A lysine stands among acidic residues on a short helix of the target, a bacterial capsular biosynthesis protein. That helix and the loops around it form the site addressed here by an antibody Fv. The structures and binding effects that follow are all model predictions, and experiments might show otherwise.

Target sequence: MMDSFKEGGKKFVFDIDGVIALKREDLDYSQAQPNEKMIRIINALHDMGNTIALFTARGYVTGIDWSDVTKDQMERWGVKYDKLIMGKPNADYYVDDKNLNVEQLYDIFEE

Starting design: VH: EVQLVESGGGLVQPGKSLKLSCEASGFTFSLFSMHWVRQAPGRGLESVAYINDDESNTKYADAVKGRFTVSRDNAKNLLFLQMNILKSEDTAMYYCARLISPRAYWGQGTMVTVSS VL: DIQMTQSPSSLPASLGDRVTINCQASQDIRKLLNWYQQKPGKAPKLLIYYANRLADGVPSRFSGSGSGRDSSFTISSLESEDIGSYYCQQNLRGRRTFGPGTKLEIK

Modelled complex:
Amino acid sequence: MMDSFKEGGKKFVFDIDGVIALKREDLDYSQAQPNEKMIRIINALHDMGNTIALFTARGYVTGIDWSDVTKDQMERWGVKYDKLIMGKPNADYYVDDKNLNVEQLYDIFEE
Amino acid sequence: EVQLVESGGGLVQPGKSLKLSCEASGFTFSLFSMHWVRQAPGRGLESVAYINDDESNTKYADAVKGRFTVSRDNAKNLLFLQMNILKSEDTAMYYCARLISPRAYWGQGTMVTVSS
Amino acid sequence: DIQMTQSPSSLPASLGDRVTINCQASQDIRKLLNWYQQKPGKAPKLLIYYANRLADGVPSRFSGSGSGRDSSFTISSLESEDIGSYYCQQNLRGRRTFGPGTKLEIK
Repeated sequence: MMDSFKEGGKKFVFDIDGVIALKREDLDYSQAQPNEKMIRIINALHDMGNTIALFTARGYVTGIDWSDVTKDQMERWGVKYDKLIMGKPNADYYVDDKNLNVEQLYDIFEE
Repeated sequence: EVQLVESGGGLVQPGKSLKLSCEASGFTFSLFSMHWVRQAPGRGLESVAYINDDESNTKYADAVKGRFTVSRDNAKNLLFLQMNILKSEDTAMYYCARLISPRAYWGQGTMVTVSS
Repeated sequence: DIQMTQSPSSLPASLGDRVTINCQASQDIRKLLNWYQQKPGKAPKLLIYYANRLADGVPSRFSGSGSGRDSSFTISSLESEDIGSYYCQQNLRGRRTFGPGTKLEIK
């Protein structure tokens, strides 16, 4: 367990599809299925006193408002979060110096 | 269980005002966009107003713009529709709705009759 | 606003008939098209979402198709309980608008 996570007070920004939700090929996000391992990790981080924001590209290309569908999913799946942010640019790659990938989180939380 | 319960309907004279309320339970009301939908007797469904979670985005049907105002109190789980300068064509059953696929929820409606 | 149209406005049919209702949108709504059933004196009930997906508990005799601006709704074999009005609804964003409705009646 990383010591900085134990102290709380950090801000985490999570993607949804491929992270909290299992990756899908089609654009009907109403059919998304939960990634239960990642949901346990997010909830543990939130319980430690961290702020969790969700940032998604859902609807970026199409203009479809997936926000209420997404919030309904997060509520039904029991995801603990503080804010949902739509409008993440759709991209082939995201490059960031603060990035943690899914597998790093699994290793940190021994999932 | 999800419940949406409308109130505040009644008989009112043209040019007068009414305020409709909708009480929500069984879901986290403050997260979701809400809608008012009306149906005149013997007629179809007409979307009247839309409001997002924090009231930063509201939309109205052309027939009610400038006369109706949608608002919400997230702490009390209440959705409102202030209806001013009522006309006979506003006579309808007014529904409160959460229009999420596949989990759409509707109230049973409250009747507004505008007649002299 | 996205204007929705529907045809026919009234549809007399016999039990066991295949029934089709058409819907058009004033702009491309992709597959963000829902179908609602309304029984007299009742609130509308969602039958079809995302153009062709059945809502929970909806019988398989109901189906939908379409994309873009044109969509259709079909009952494969009409049953007496299917009497009522049917509405298409665009679910793209903001104010969700409805078609004018189709009243389905038994002959």

Numbering runs sequentially along each chain, without an antibody scheme. Each design is made from the best one so far, the incumbent, and compared with it.

## Design 1

Heavy-chain F32D replaces a ring lying against target D68, K71 and D72. Light-chain N91S/R96K changes an asparagine with no steady contact and an arginine that grazes target D65. This variant should bind far less tightly than the incumbent, and it cannot be placed reliably on the target. A new carboxylate between two target aspartates is a plausible cause, though its effect is not isolated.

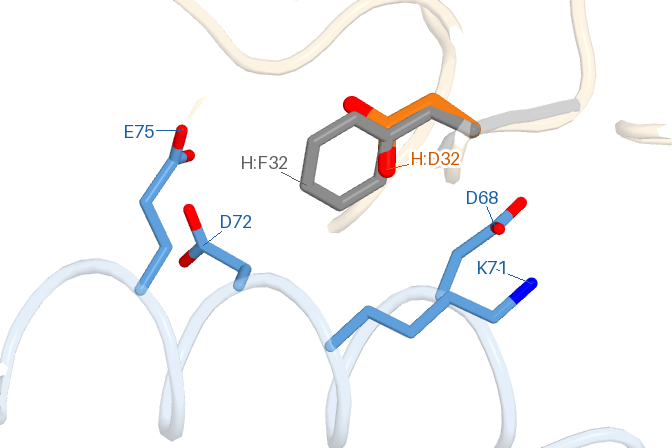
Heavy-chain F32D laid onto the earlier pose, with the old side chain gray, the new one orange, and target D68, K71, D72 and E75 blue. Here and below, any dashes link polar atoms that lie close in one sampled model; only those that persist from model to model count as bonds in the text.

## Design 2

Heavy-chain F32S/S33N removes the same ring and changes a serine hydrogen-bonded to target D68. Light-chain R93K replaces an arginine bonded to the backbone of target G63. Modelled with the target, the variant seems a much weaker binder. No dependable arrangement emerges, so lost aromatic packing is only a candidate explanation.

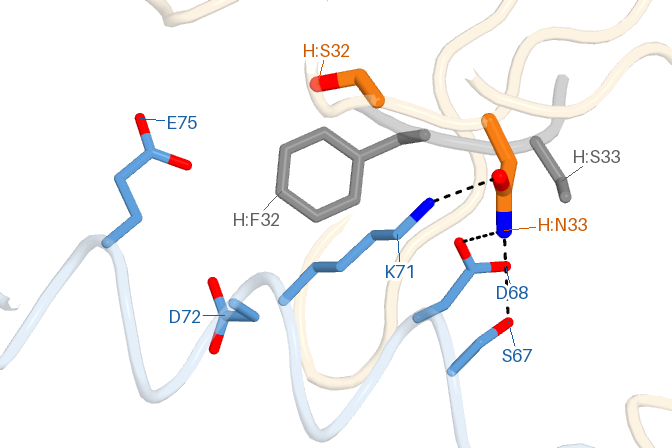
Heavy-chain F32S/S33N with target S67, D68, K71, D72 and E75.

## Design 3

Heavy-chain T28W replaces a threonine hydrogen-bonded to target E75, and light-chain L32M a leucine resting on target I64. With this pair, the binder is predicted to hold far more loosely. Its placement is uncertain, but the bulky indole may fit poorly where a small hydroxyl meets a carboxylate.

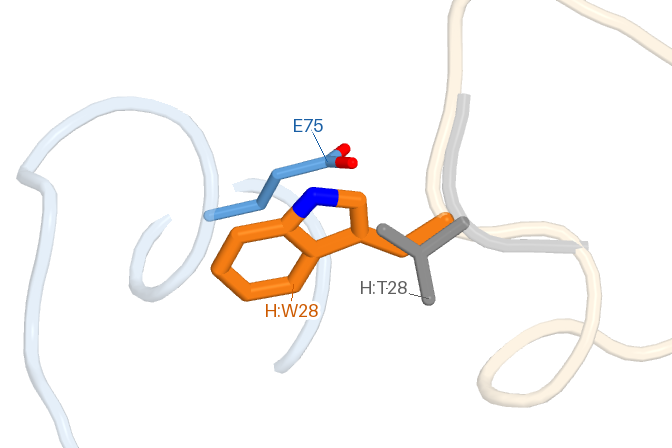
Heavy-chain T28W with target E75.

## Design 4

Light-chain R30Y changes a CDR-L1 arginine that leans on target T62. The prediction classes this mutation as affinity-enhancing, and the design becomes the incumbent. The tyrosine covers both target T62 and I64, although light-chain Y50 and R53 lose their packing against target W66 and D28, respectively. An aromatic face probably suits the nonpolar parts of this loop better than a flexible, charged side chain.

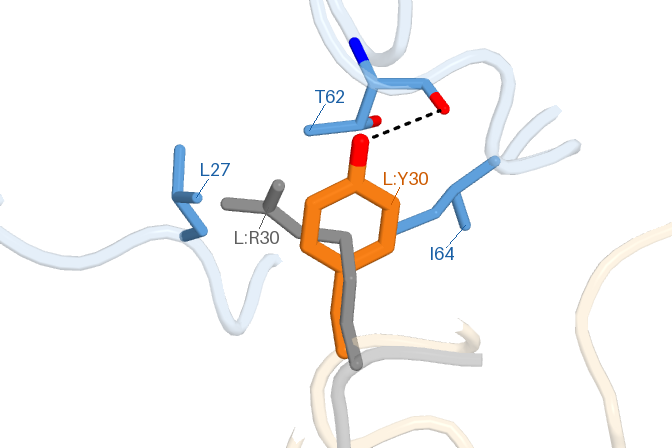
Light-chain R30Y with target L27, T62 and I64.

## Design 5

Heavy-chain S33K/D53Y changes the serine bonded to target D68 and a CDR-H2 aspartate paired with target K71, the helix's lysine. The variant should bind much less tightly than the incumbent. No trustworthy complex results. Tyrosine cannot replace the salt bridge, and lysine may be too long for the serine's space.

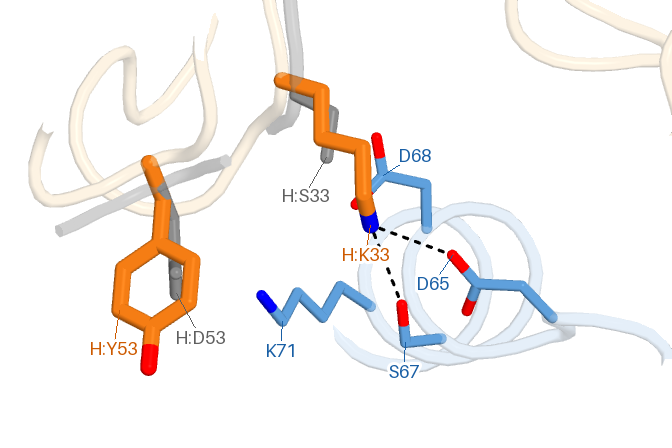
Heavy-chain S33K/D53Y with target D65, S67, D68 and K71.

## Design 6

Heavy-chain S33V alone replaces the serine, whose backbone and side chain both bond to target D68. In the model, this variant appears a far weaker binder and finds no settled position. Valine has no side-chain hydrogen-bond donor, which suggests that this spot needs a polar partner for the carboxylate.

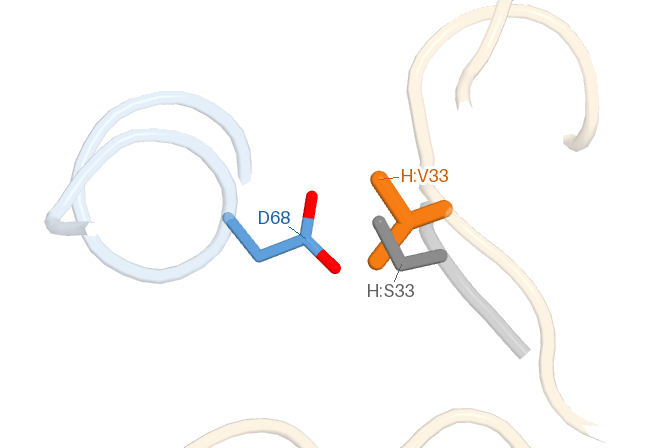
Heavy-chain S33V with target D68.

## Design 7

Heavy-chain S30R/S33N changes two CDR-H1 serines, the first without a steady contact and the second bonded to target D68. Light-chain L92A trims a leucine that touches target I64 and shares a backbone hydrogen bond with target D65. With these mutations, the binder is expected to hold more tightly, and all three carry forward.

The binder shifts on the target. Heavy-chain R30 forms a salt bridge with target D82 and bonds to its backbone, while heavy-chain N33 hydrogen-bonds to target S67, D68 and K71. Light-chain A92 keeps only the backbone bond. Heavy-chain L31 gains packing against target Y81 and D82, heavy-chain F32 moves from target D68 and D72 toward E75, and heavy-chain T28 loses a bond to that glutamate.

An amide can both donate and accept hydrogen bonds, which may suit this mixed patch. Yet the same asparagine is present in design 2, so the gain belongs to the combination.

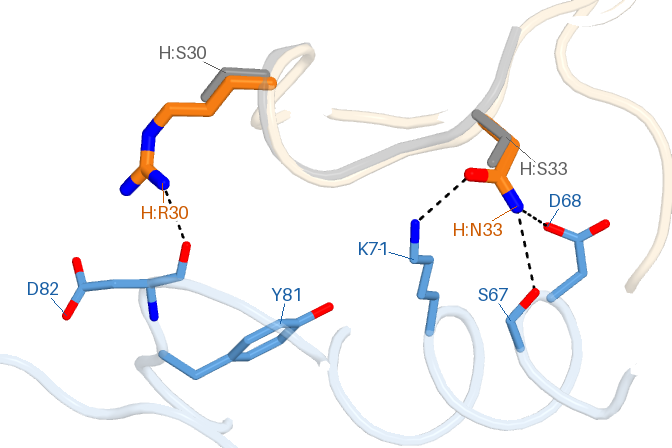
Heavy-chain S30R/S33N, with the old binder laid onto the new pose, beside target S67, D68, K71, Y81 and D82.

## Design 8

Heavy-chain R30Y/S101N replaces the arginine paired with target D82 and a CDR-H3 serine that skims target D72. The mutant is predicted to be affinity-reducing. The tyrosine rests against target D82 without the salt bridge or backbone bond, and the asparagine only brushes target D68 and D72. Losing the charge pair is a likely cost, though either mutation could contribute.

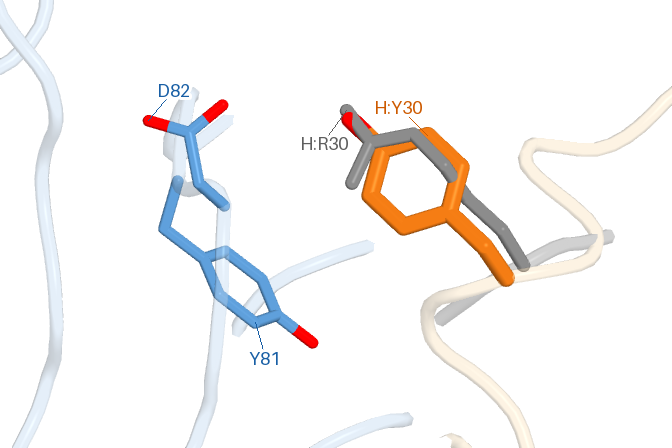
Heavy-chain R30Y with target Y81 and D82.

## Design 9

Heavy-chain S101N, at the fringe of target D72, now accompanies light-chain R93K, at the arginine bonded to target G63. This variant should bind less tightly than the incumbent. The asparagine remains peripheral, the lysine touches target G63 without a hydrogen bond, and light-chain Y30 loses the packing it now makes with target D28 and W66. Arginine's longer reach may serve that backbone carbonyl better.

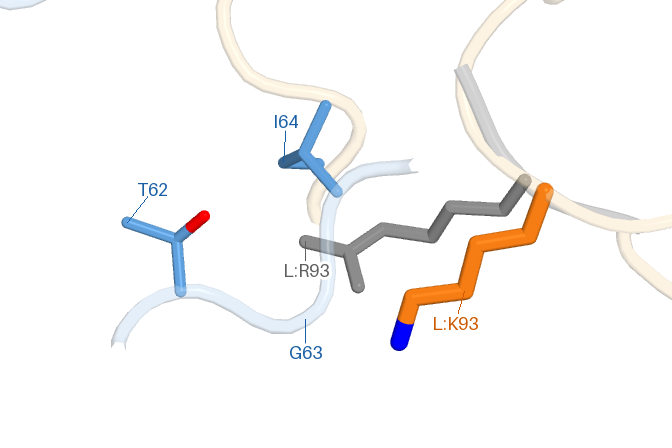
Light-chain R93K with target T62, G63 and I64.

## Design 10

Heavy-chain F32H/S101K/R103N changes the ring against target K71 and E75, the serine near target D72, and an arginine close to the like-charged target R76. The modelled complex suggests a weaker binder. The histidine scarcely reaches the ring's partners, and the asparagine has no lasting contact. The lysine pairs with target D72 but itself approaches R76, so the new salt bridge may not repay the lost packing.

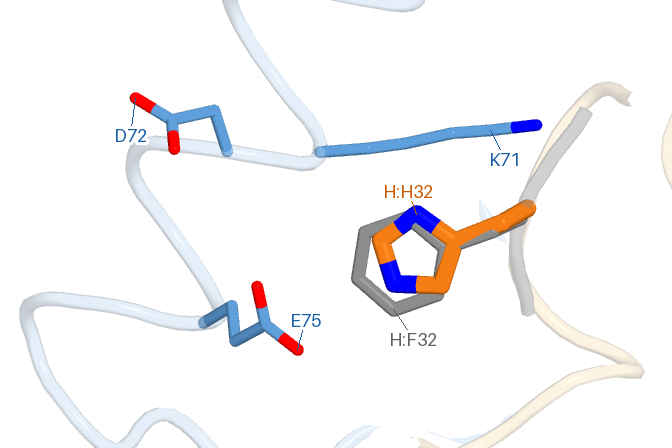
Heavy-chain F32H with target K71, D72 and E75.

## Design 11

Heavy-chain I100L reshapes a CDR-H3 side chain lying across target D68 and D72. Light-chain Y30F removes the hydroxyl from a tyrosine that bonds to target D28 and rests against both D28 and W66. For this pair, the prediction is tighter binding, and both mutations join the incumbent.

Each residue keeps its packing partners, and the hydrogen bond disappears. These contacts do not explain the gain, though a subtly better fit is possible.

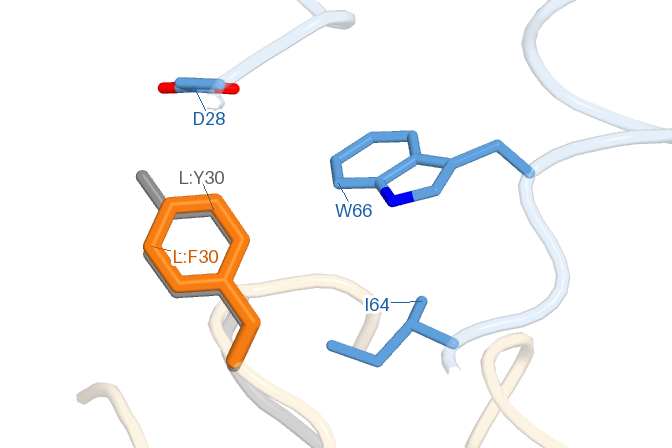
Light-chain Y30F with target D28, I64 and W66.

## Design 12

Light-chain K31S shortens a CDR-L1 lysine that forms a salt bridge with target D28. The model classes the mutation as affinity-reducing. Serine still hydrogen-bonds to that aspartate, but neighboring light-chain F30 leaves it for target T62 and I64. A neutral hydrogen bond is apparently a poor substitute for the charge pair here.

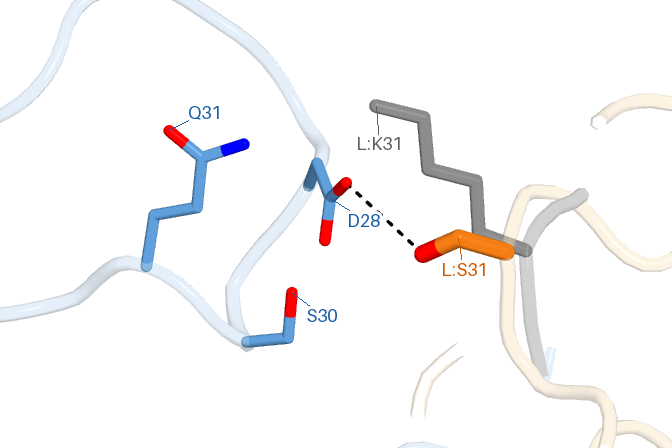
Light-chain K31S with target D28, S30 and Q31.

## Design 13

Heavy-chain F32L replaces the ring on target K71 and E75, while light-chain R93K replaces the arginine bonded to target G63. The variant should bind less tightly than the incumbent. Leucine retains only target K71, and lysine merely skirts target G63, I64 and D65. Light-chain L32 gains contact with target I64, but heavy-chain D53 loses its salt bridge to target K71. Both substitutions look conservative, yet each may sacrifice useful reach.

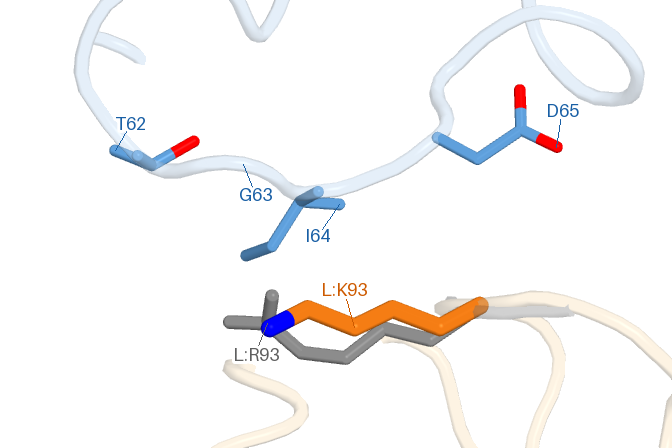
Light-chain R93K with target T62, G63, I64 and D65.

## Design 14

Heavy-chain R98I replaces a CDR-H3 arginine paired with target E75. Light-chain R53Y/N91T changes residues in light contact with target S30 and Q31, and with target D65 and D68, respectively. In complex with the target, the modelled variant seems weaker. The tyrosine bonds to target Q31, the threonine grazes target D65, and the isoleucine makes no steady contact. The lost salt bridge probably outweighs the new hydrogen bond.

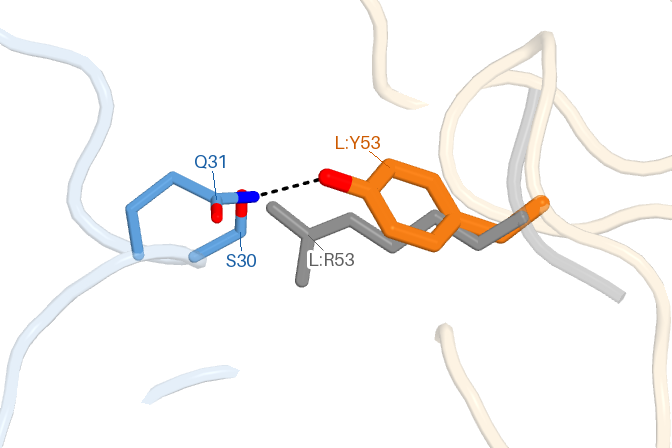
Light-chain R53Y with target S30 and Q31.

## Design 15

Heavy-chain D53L replaces the aspartate now bridging target K71 and K83. Light-chain L32G/Y50G removes a leucine against target W66 and a tyrosine against target S30 and V69. With these changes, predicted binding is far looser, and no reliable complex forms. Removing charge pairing and packing together plausibly undermines both chains' hold.

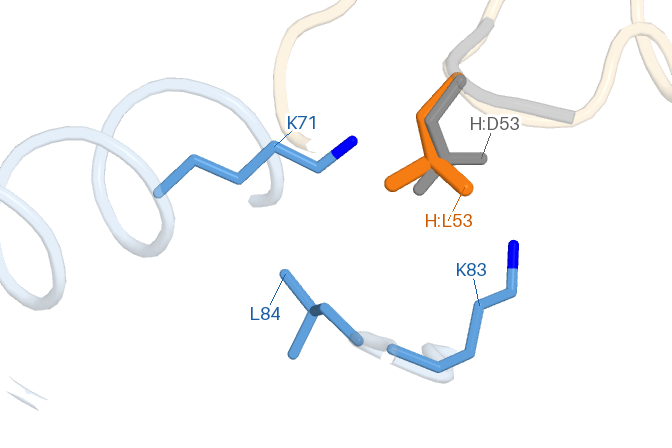
Heavy-chain D53L laid onto the earlier pose, with target K71, K83 and L84.

## Design 16

Heavy-chain L31V/S101M changes a leucine that lies against target Y81 and D82 and bonds through its backbone to target K71, plus a serine now just reaching target V69. The computed effect is affinity-reducing. Valine keeps the leucine's contacts and methionine settles against target V69, but heavy-chain D53 loses its salt bridge to target K71. That indirect loss may matter more than the added packing.

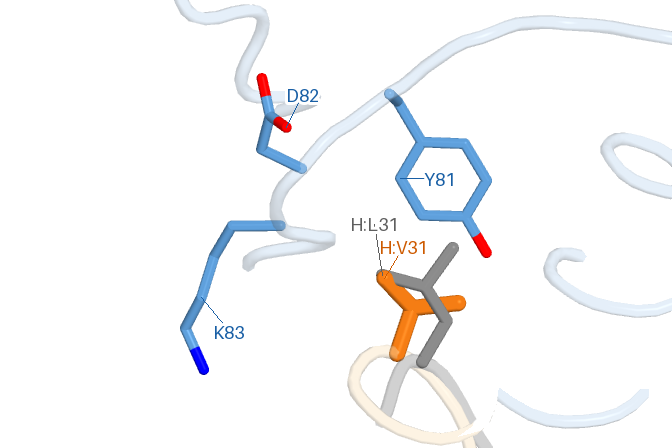
Heavy-chain L31V with target Y81, D82 and K83.

## Design 17

Light-chain L32V shortens the leucine resting on target W66. This variant should bind less tightly than the incumbent. Valine touches target I64 and W66, but light-chain F30 slides from target D28 and W66 to T62 and I64. Heavy-chain N33 gains packing with target D68, while heavy-chain P102 loses it with target D72. The leucine may help position the neighboring ring, which moves similarly in design 12.

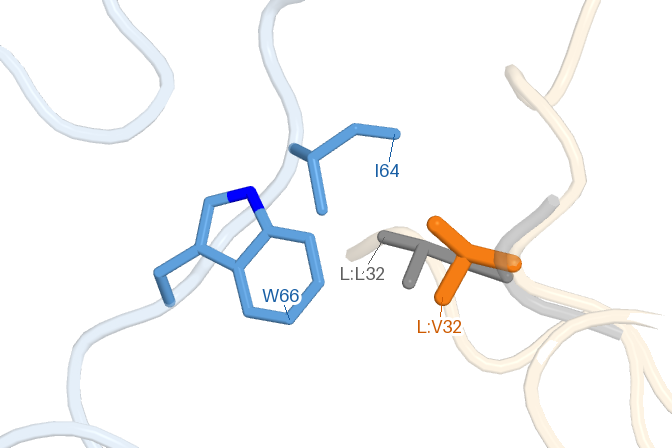
Light-chain L32V, with the old binder laid onto the new pose, beside target I64 and W66.

## Design 18

Heavy-chain F32D replaces the ring on target K71 and E75, and light-chain R96Y an arginine now paired with target D65 and D68. As modelled, the variant appears a weaker binder. The aspartate sits near the like-charged target E75, and the tyrosine offers only a hydrogen bond to target D68. Heavy-chain R103 also loses its packing against target R76, and light-chain R93 its bond to target G63. Both mutations probably worsen the charge match with this acidic surface.

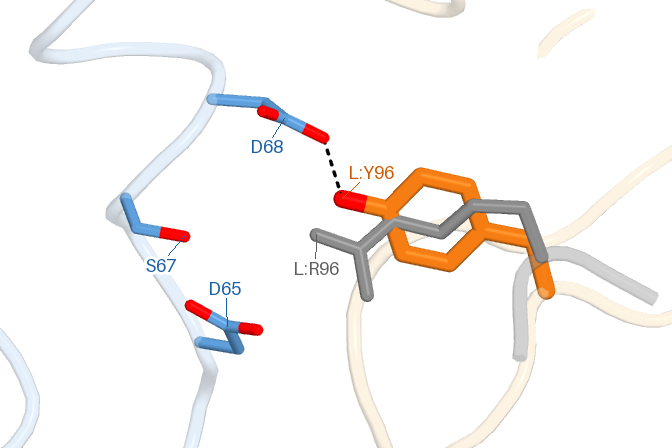
Light-chain R96Y with target D65, S67 and D68.

## What the predictions favor

The best overall is design 11, predicted to bind far more tightly than the start. It carries heavy-chain S30R/S33N/I100L and light-chain R30F/L92A.

Final design: VH: EVQLVESGGGLVQPGKSLKLSCEASGFTFRLFNMHWVRQAPGRGLESVAYINDDESNTKYADAVKGRFTVSRDNAKNLLFLQMNILKSEDTAMYYCARLLSPRAYWGQGTMVTVSS VL: DIQMTQSPSSLPASLGDRVTINCQASQDIFKLLNWYQQKPGKAPKLLIYYANRLADGVPSRFSGSGSGRDSSFTISSLESEDIGSYYCQQNARGRRTFGPGTKLEIK

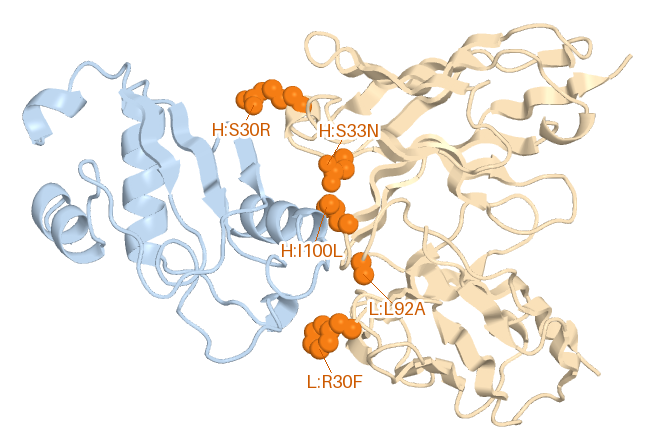
The whole final complex, with the target pale blue, the binder pale orange, and side chains that differ from the start as orange spheres.

The predictions favor matching the target's charges locally. Heavy-chain R98 and R103 meet target E75, with the latter also reaching D72. Light-chain R96 meets target D65 and D68, and light-chain K31 meets target D28. The basic patch takes the opposite charge: heavy-chain D53 pairs with target K71 and K83, and heavy-chain D54 with the latter. Heavy-chain R30 arrives in a favored combination, though its salt bridge is not among the final contacts.

For packing, they favor aromatic rings at heavy-chain 32, against target K71 and E75, and at light-chain 30, against target D28 and W66. Leucines at heavy-chain 31 and 100 and light-chain 32, together with light-chain Y50, extend that surface. For hydrogen bonding, they favor a compact, neutral polar residue at heavy-chain 33 and arginine at light-chain 93.

The clearest things to avoid, each seen in isolation, are valine at heavy-chain 33, serine in place of lysine at light-chain 31, and valine in place of leucine at light-chain 32. Combined mutations also argue, less directly, against replacing heavy-chain F32, enlarging heavy-chain S101, putting lysine at light-chain 93, or trading a salt bridge for a neutral contact.